Engineer: The target is a KY-like immunoglobulin-like domain-containing protein from Chelicerata.

Target sequence: MGNIKLANIRVKRIHGFAKGFDYRPGHQFHPGEDITHAWNAVFIFGAWRLIDVTWGTGYTDHTGKFQRKLNEHFFLTDPEVLIWTHFPYCEMESNYSRWQLLDKPLKLDEFNALPKVTPFFFEYNLRIRSRPQNPVVFRFQTELKLTAHKPTRYKYKLYSVEDRENGALNNYVFCQLKEDRLLGSFAICPPTEGMYYFKVYARPEWQMYEDTTLKNVAIFLLECLKAKKHINPYPLHDVPWGPGQSFFDFKMKLINQVGPVIVTWGGKRKLTVETASVMLITQQLFDSNGKEMDTRGIISREDSDTRISFTITPPRIGYYKFLIFGIPKPKLKGKWRLPLLASFLIDCKLTKNPSDDDPYNSNNKKDTKKKKMRIPTVR

Starting minibinder: MEIFTKSNWKEQLEEAMQEGAEKNGWTDDQLWDAAGKIIDVYQNAEDDDEYRLDPTEDGLKITKL

Predicted complex (target, then binder):
């Protein structure tokens, strides 16, 4: 019958560890440590459901002041979501892990291994595909992967735990989208040994019409045990490399390029893009230091009704950032925009100047040593 | 109405196009032509070149300063 008495709702008070305001990424909770939080399970609608009234009605900001704000994330939350921040722990009660309400309860070490995430992480249906670690411990380089149900825009920041004020180390991160733009891949190669924060910001592409601000979804603590001896940092870039959302919205396709890295070998490198209609296109080129370069003499373009071909001849060995902007013929409603279509990393392995790369230009002697040049596969 | 340079080219392009659309009632062809003219200026400008973009009822007027 539909007449349920609210005064008879069964309630369990749950005690345990929580990743709240004072939680620092990488902190490890241990058996016998003082518990930090309490919340509830309630028996309603034929099942136990989880609720955190304290976190659901406000939060303490970074200055220590309480801010009153309703956060529905903490009311009847999916047990697989709440476990990321709330770990039931009680030494006095047997089988206390049952209060996780999971078919396969996490162990404390597994809870500790989960990175710090925000409610936006779950709201945007993000998942971490990388093996969970906290901190993420690695030598030389690591790769973090986030998946989403729908195309998602990312930004990110890498910075040293001990030297936050010298700004972002994004030159040591390569972000790209894979699997039809549903997988965000972050390759991270820090310049020195030590501890780093890697912050990820995101927003679903379908939400960008209201507000372009990306929300912090995750914070990773990274421990680099040994840095690479020779690192060639990327041009500064805090969004994914490769074709962006507008590229796909305009039905554009890469014809002779796979992935966001254009490798050149001293000759002309042609990039061809198929278009659904005539496009108005322009480009920018930046060197590895972020200085904009004059593209005349380096990048030429041939356009047709259905194709745009760029011919690229970089003047020096190293990295470049190549940006393409454009639209099809405009149909005006709202604010006029010239969107970024794609961001390519150009990796110039050789130049047209043979004296820099020619093994026979040694002024000391003839060198007949076979030197196999590793030519990376273009993807 | 800011002065157009290579460093602010995209913002100034978008502002000029918006003014042409809203204030001057440009047609789709006028919008297309104006955007193309600004892009041509950008692609051929030196770093310290300055231009004024003037949307009019007849299209975009560009003056090098």
């Amino acid at each position: 019958m539909g007449n349920i008495k609210l005064a008879n709702i069964r309630v369990k008070r749950i005690h345990g560890f929580a990743k709240g305001f004072d939680y620092r990424p990488g902190h490890q909770f241990h058996p016998g440590e003082d518990i930090t939080h309490a919340w509830n399970a309630v028996f309603i609608f034929g099942a136990w459901r989880l609720i955190d009234v304290t976190w659901g009605t406000g939060y303490t900001d970074h200055t220590g002041k309480f801010q009153r704000k309703l956060n529905e994330h903490f009311f009847l939350t999916d047990p697989e979501v709440l476990i990321w921040t709330h770990f039931p722990y009680c030494e006095m009660e047997s089988n206390y892990s049952r209060w996780q309400l999971l078919d396969k309860p996490l162990k404390l070490d597994e809870f500790n291994a989960l990175p710090k995430v925000t409610p936006f992480f779950f709201e945007y249906n993000l998942r971490i595909r990388s093996r969970p670690q906290n901190p993420v411990v690695f030598r030389f380089q690591t790769e973090l992967k986030l998946t989403a149900h729908k195309p998602t825009r990312y930004k990110y920041k890498l910075y040293s735990v001990e030297d936050r004020e010298n700004g972002a180390l994004n030159n040591y991160v390569f972000c790209q989208l894979k699997e039809d733009r549903l997988l965000g891949s972050f390759a991270i190669c820090p310049p020195t040994e030590g501890m780093y924060y890697f912050k990820v910001y995101a927003r679903p592409e379908w939400q960008m019409y209201e507000d372009t601000t990306l929300k912090n979804v995750a914070i990773f603590l990274l421990e680099c045990l040994k840095a690479k001896k020779h690192i060639n940092p990327y041009p500064l870039h805090d969004v994914p490399w490769g074709p962006g959302q507008s590229f796909f919205d305009f039905k554009m396709k890469l014809i002779n390029q796979v992935g966001p890295v254009i490798v050149t070998w001293g000759g002309k490198r042609k990039l061809t893009v198929e278009t659904a209609s005539v496009m108005l296109i322009t480009q920018q080129l930046f060197d590895s230091n972020g200085k904009e370069m004059d593209t005349r003499g380096i990048i030429s373009r041939e356009d047709s009704d259905t194709r745009i071909s760029f011919t690229i001849t970089p003047p020096r060995i190293g990295y470049y950032k190549f940006l393409i902007f454009g639209i099809p013929k405009p149909k005006l409603k709202g604010k006029w925009r010239l969107p970024l279509l794609a961001s390519f990393l150009i990796d110039c392995k050789l130049t047209k100047n043979p004296s820099d790369d020619d093994p026979y230009n040694s002024n000391n002697k003839k060198d007949t040593k076979k030197k196999k040049m590793r030519i990376p596969t273009v993807r | 109405m800011e002065i157009f340079t290579k460093s602010n080219w995209k913002e100034q392009l978008e502002e000029a196009m918006q003014e042409g659309a809203e204030k001057n009632g440009w047609t789709d062809d006028q919008l297309w032509d104006a955007a193309g003219k600004i892009i041509d200026v950008y692609q051929n400008a030196e770093d310290d070149d300055e231009y004024r973009l003037d949307p009019t009822e007849d299209g975009l007027k560009i003056t090098k300063l």

Analyst: Every structure and outcome here is predicted, and none comes from measurement.

Engineer: In the binder, K6 in a loop grazes target E292, and M17 in helix 1 rests against target W336. Does K6R+M17A attach better?

Analyst: Yes, it is predicted to attach better and becomes the baseline. R6 forms a salt bridge with E292, plausibly through arginine's longer reach. A17 still meets W336 and may make room for binder L31, which now does too. Neither substitution can be credited alone.

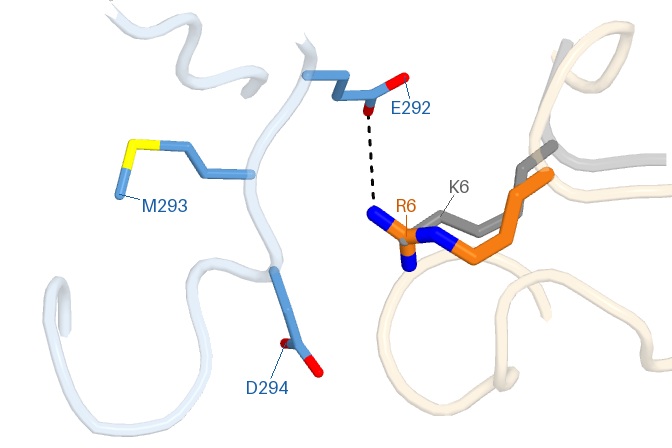
K6R near target E292, M293 and D294, with the old side chain gray, the new one orange and target residues blue. These views use one predicted model apiece and draw its polar contacts as dashes; some don't hold up in repeat predictions, and the text doesn't count them.

Engineer: The binder holds target R296 through a backbone hydrogen bond from N44 and a salt bridge from loop residue E46, which also lies near negatively charged target D294. Briefly, N44Q+E46D and binding?

Analyst: No appreciable predicted effect, so the baseline stays. Both links to R296 survive, probably because one uses the backbone and aspartate keeps the charge. Easing the approach to D294 brings no evident benefit.

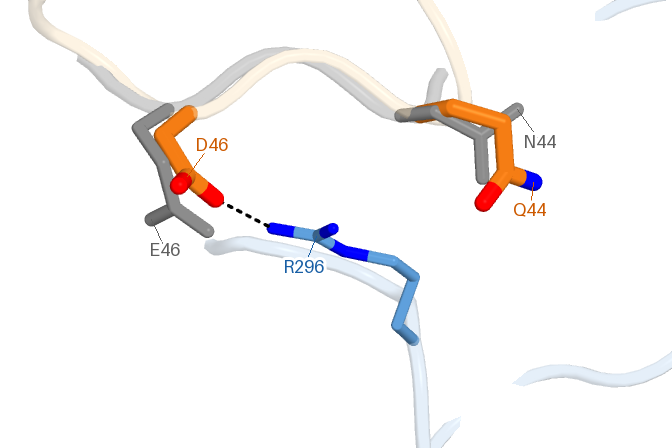
N44Q+E46D beside target R296.

Engineer: Binder L13 touches target W336, D28 touches target K331, and Q43 hydrogen-bonds to target T282, T295 and the Q283 backbone. What would you expect L13Q+D28E+Q43F to do to binding?

Analyst: Probably weaken it greatly. No reliable pose emerges, so contacts cannot explain the loss. Phenylalanine cannot make glutamine's side-chain hydrogen bonds, and Q13 puts a polar group in a hydrophobic spot, so either could contribute.

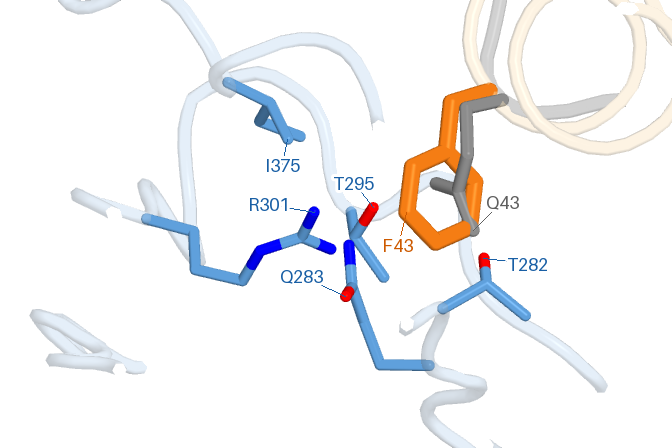
Q43F overlaid on the baseline pose, near target T282, Q283 and T295.

Engineer: Along binder helix 2, D29 pairs with target K329, L31 lies against target P330 and W336, and N44 bonds to target R296. Does D29A+L31A+N44S attach better?

Analyst: No, far less well in the prediction. The K329 salt bridge disappears, A31 only brushes target L332 and W336, and S44 hardly reaches R296. The shorter side chains seem to sacrifice charge pairing and hydrophobic contact together.

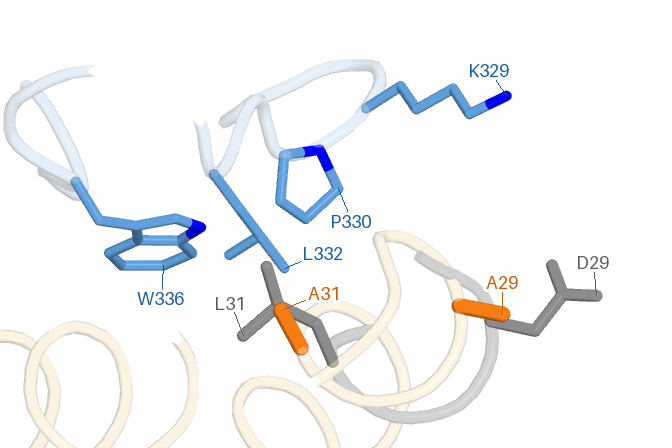
D29A+L31A with target K329, P330, L332 and W336.

Engineer: Binder Q18 in helix 1 skims target K335, while D28 in helix 2 meets target K331. Q18N+D28E and binding?

Analyst: A large predicted improvement, making this the baseline. N18 lies against target W336 and hydrogen-bonds to its backbone, while the longer E28 reaches target P330, K331 and L332. Together they may grip this stretch from both helices. D28E now looks a less likely cause of the earlier loss.

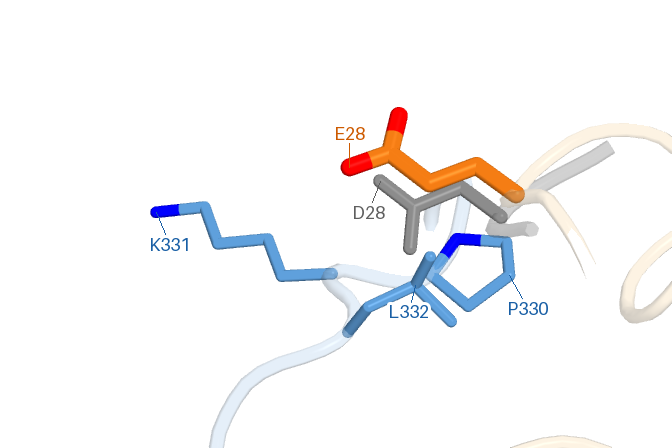
D28E beside target P330, K331 and L332.

Engineer: Binder R6 pairs with target E292, and A35 in helix 2 sits against target W336. What should R6F+A35F do to binding strength?

Analyst: Probably reduce it sharply, and the binder has no dependable placement. F6 cannot form a salt bridge, and a ring at position 35 may crowd the target, though these effects cannot be separated.

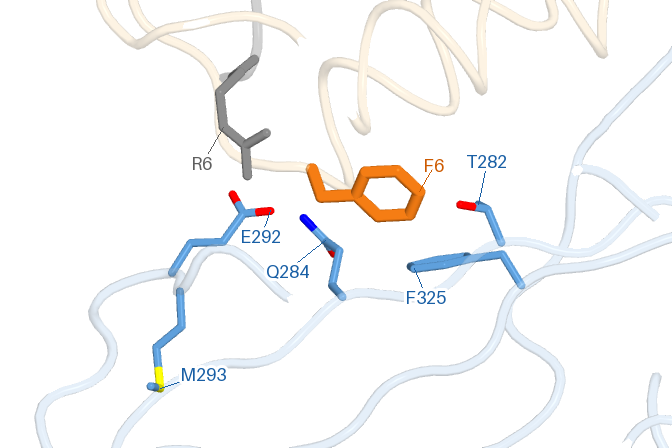
R6F overlaid on the baseline pose, near target Q284, E292 and F325.

Engineer: A35K+D40M replaces that same alanine by target W336, plus binder D40, which has no lasting target contact. Does it attach better?

Analyst: No, predicted attachment is far poorer, with no trustworthy pose to inspect. Both designs that enlarge A35 fare badly, suggesting limited room there, although D40M may contribute.

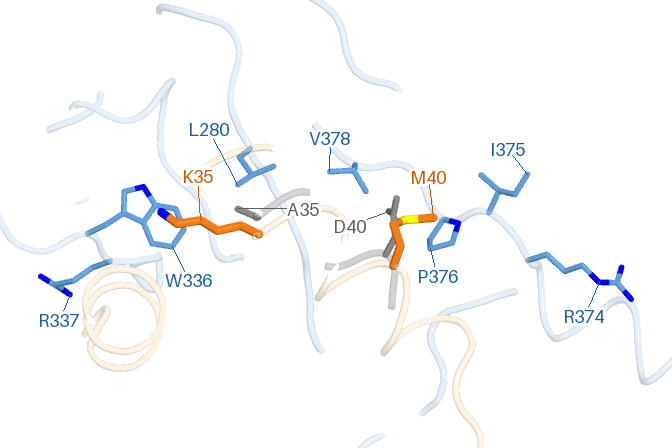
A35K+D40M overlaid on the baseline pose, with target residues including L280, W336 and R337.

Engineer: In binder helix 1, W9 contacts target T282, Q284, F325 and L338. Neighboring K10 lies along the last two and bonds to the L338 backbone. W9F+K10W and binding?

Analyst: Severely impaired, by prediction. F9 merely grazes T282, and W10 keeps the packing but loses the hydrogen bond. Binder E14 and N18 also lose their bonds to the target backbone. Apparently a tryptophan next door cannot replace the broad ring at position 9.

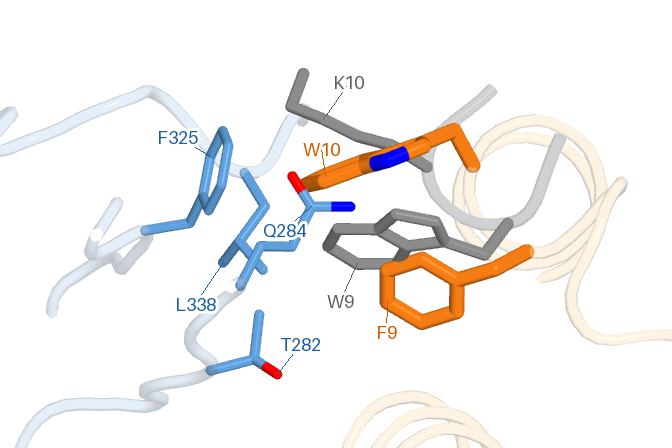
W9F+K10W with target T282, Q284, F325 and L338.

Engineer: Binder L31 touches target P330 and W336, W32 covers target V278 to L280 and P328 to P330, and loop residue A45 has no stable contact. What do you expect from L31V+W32F+A45M?

Analyst: Stronger predicted binding, and this becomes the baseline. V31 meets target L332 and W336, F32 keeps V278 to L280 and K329 while adding L332, and M45 brushes target R296. Binder E14 gains a salt bridge to target R337, and A35 reaches target L280, although helix 1 loses some W336 contact. Slightly smaller hydrophobic side chains may seat helix 2 better, but no substitution is isolated.

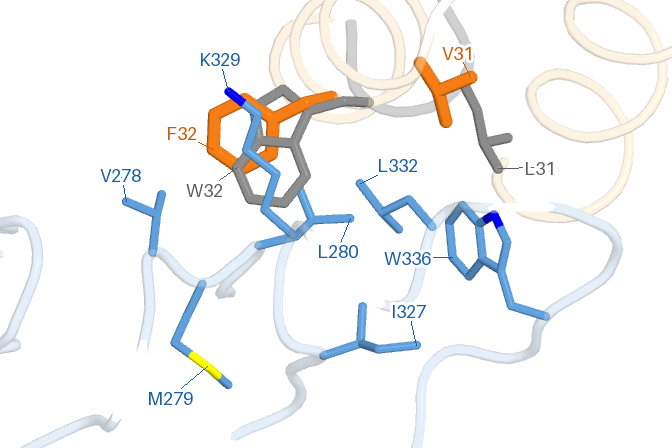
L31V+W32F among target V278, M279, L280, K329, L332 and W336.

Engineer: Binder D29 pairs with target K329, and Y42 in helix 2 hydrogen-bonds to target Q284 and E292. Is attachment better with D29F+Y42M?

Analyst: No, it is modelled as much worse, and the pose moves. F29 finds no consistent partner, while M42 touches target T282 without tyrosine's hydrogen bonds. Losing polar anchors at both ends of the helix may explain the shift.

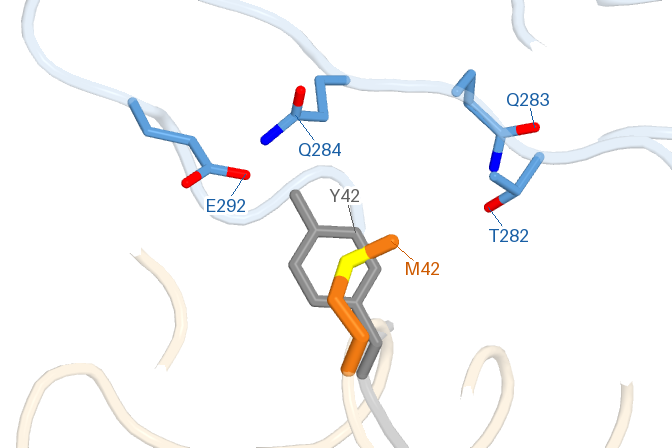
Y42M near target T282, Q283, Q284 and E292.

Engineer: Binder V31 contacts target L332 and W336, I39 covers target L280 and T282, and Q43 bonds to target T282, Q283 and T295. V31A+I39V+Q43R and binding?

Analyst: A large predicted loss. A31 keeps only W336 and V39 only T282, while R43 loses the hydrogen bonds and approaches positively charged target R301. Thinner packing and charge repulsion probably add up.

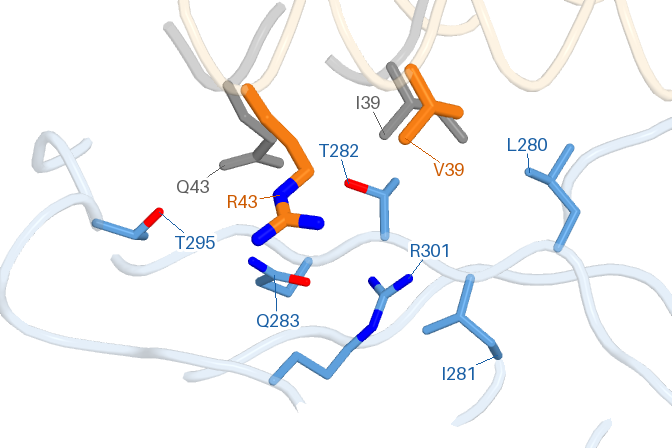
I39V+Q43R with target L280, T282, Q283, T295 and R301.

Engineer: Binder E28 now leans on target K329, V31 on target L332 and W336, and F32 on the patch around target L280. How would E28I+V31T+F32I affect binding?

Analyst: It is expected to weaken it greatly. Without a credible pose the reason is uncertain, but isoleucine lacks the ring's broad face and threonine adds polarity. Extra beta-branched residues may also destabilize the helix.

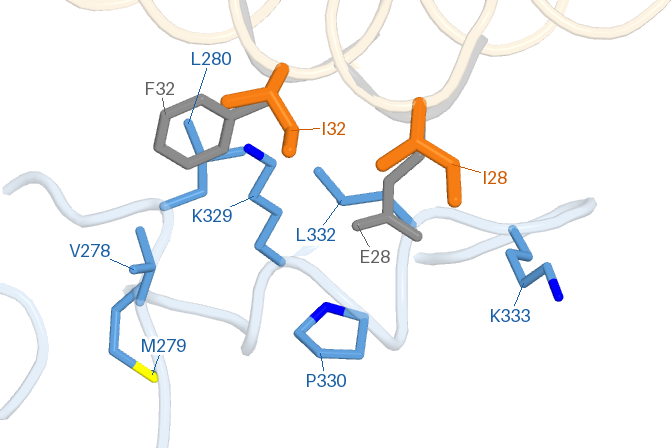
E28I+F32I overlaid on the baseline pose, near target V278, L280, K329 and L332.

Engineer: Binder E14 pairs with target R337 and bonds to the target's L338 backbone, while E28 and A35 touch target K329 and L280, respectively. Does E14A+E28F+A35S attach better?

Analyst: No, computed attachment is far weaker, and the placement is unresolved. Removing E14's carboxylate is a plausible cause, but the other substitutions could matter as much.

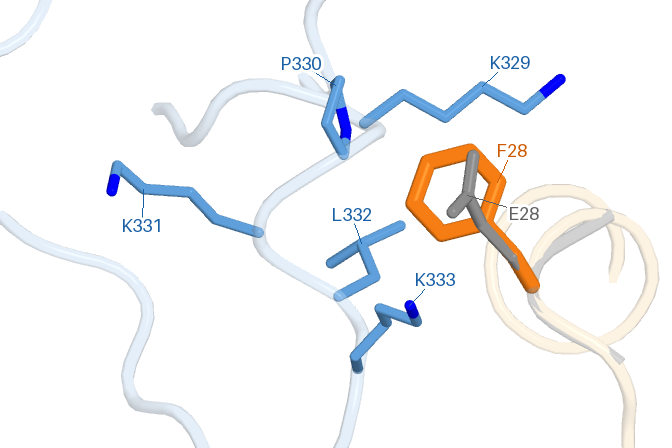
E28F overlaid on the baseline pose, beside target K329 to K333.

Engineer: Binder R6 pairs with target E292, K10 engages target F325 and L338, and A17 meets target W336. R6I+K10R+A17P and binding?

Analyst: Heavily impaired in the prediction, with no convincing pose to show why. Isoleucine cannot keep the salt bridge, and proline probably disrupts helix 1. The effect of K10R alone is unknown.

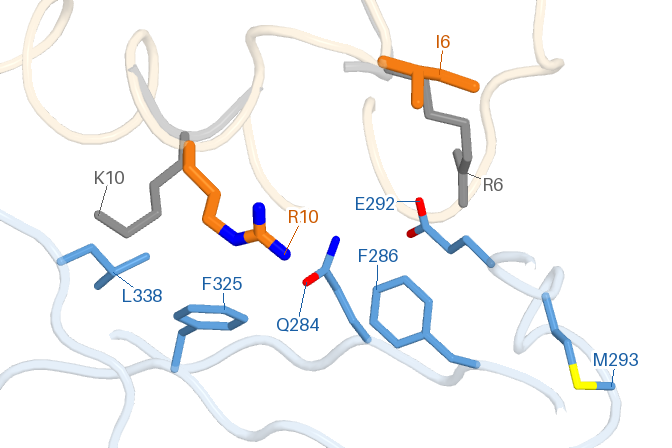
R6I+K10R overlaid on the baseline pose, near target E292, F325 and L338.

Engineer: Which design is best overall?

Analyst: The one carrying K6R+M17A+Q18N+D28E+L31V+W32F+A45M. It is predicted to bind far better than the start, with a confidently modelled interface.

Final sequence: MEIFTRSNWKEQLEEAANEGAEKNGWTEDQVFDAAGKIIDVYQNMEDDDEYRLDPTEDGLKITKL

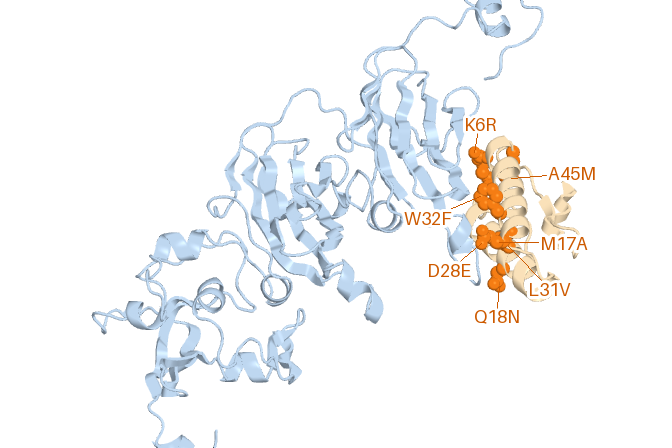
The final complex, with the target pale blue, the binder pale orange and side chains that differ from the start as orange spheres.

Engineer: What does this target want from a binder?

Analyst: The predictions favor a hydrophobic center with polar anchors, though grouped substitutions leave each position's role an inference. On binder helix 1, that means a broad W9 and a long K10 against target F325 and L338, with a small A17 by target W336. On helix 2, it means a compact V31, aromatic F32, small A35 and hydrophobic I39 over the surface formed by target L280, L332 and W336.

Around these, they favor complementary charges: binder R6, E14 and D29 facing target E292, R337 and K329, respectively, and either acid at position 46 facing target R296. Binder Y42 and Q43 supply hydrogen bonds to the target strand from T282 to Q284, while N18 and E28 flank the target's K329 to W336 stretch. The predictions disfavor designs that strip these anchors, enlarge position 35, cut position 31 to alanine, put positive charge near target R301 or introduce proline into helix 1.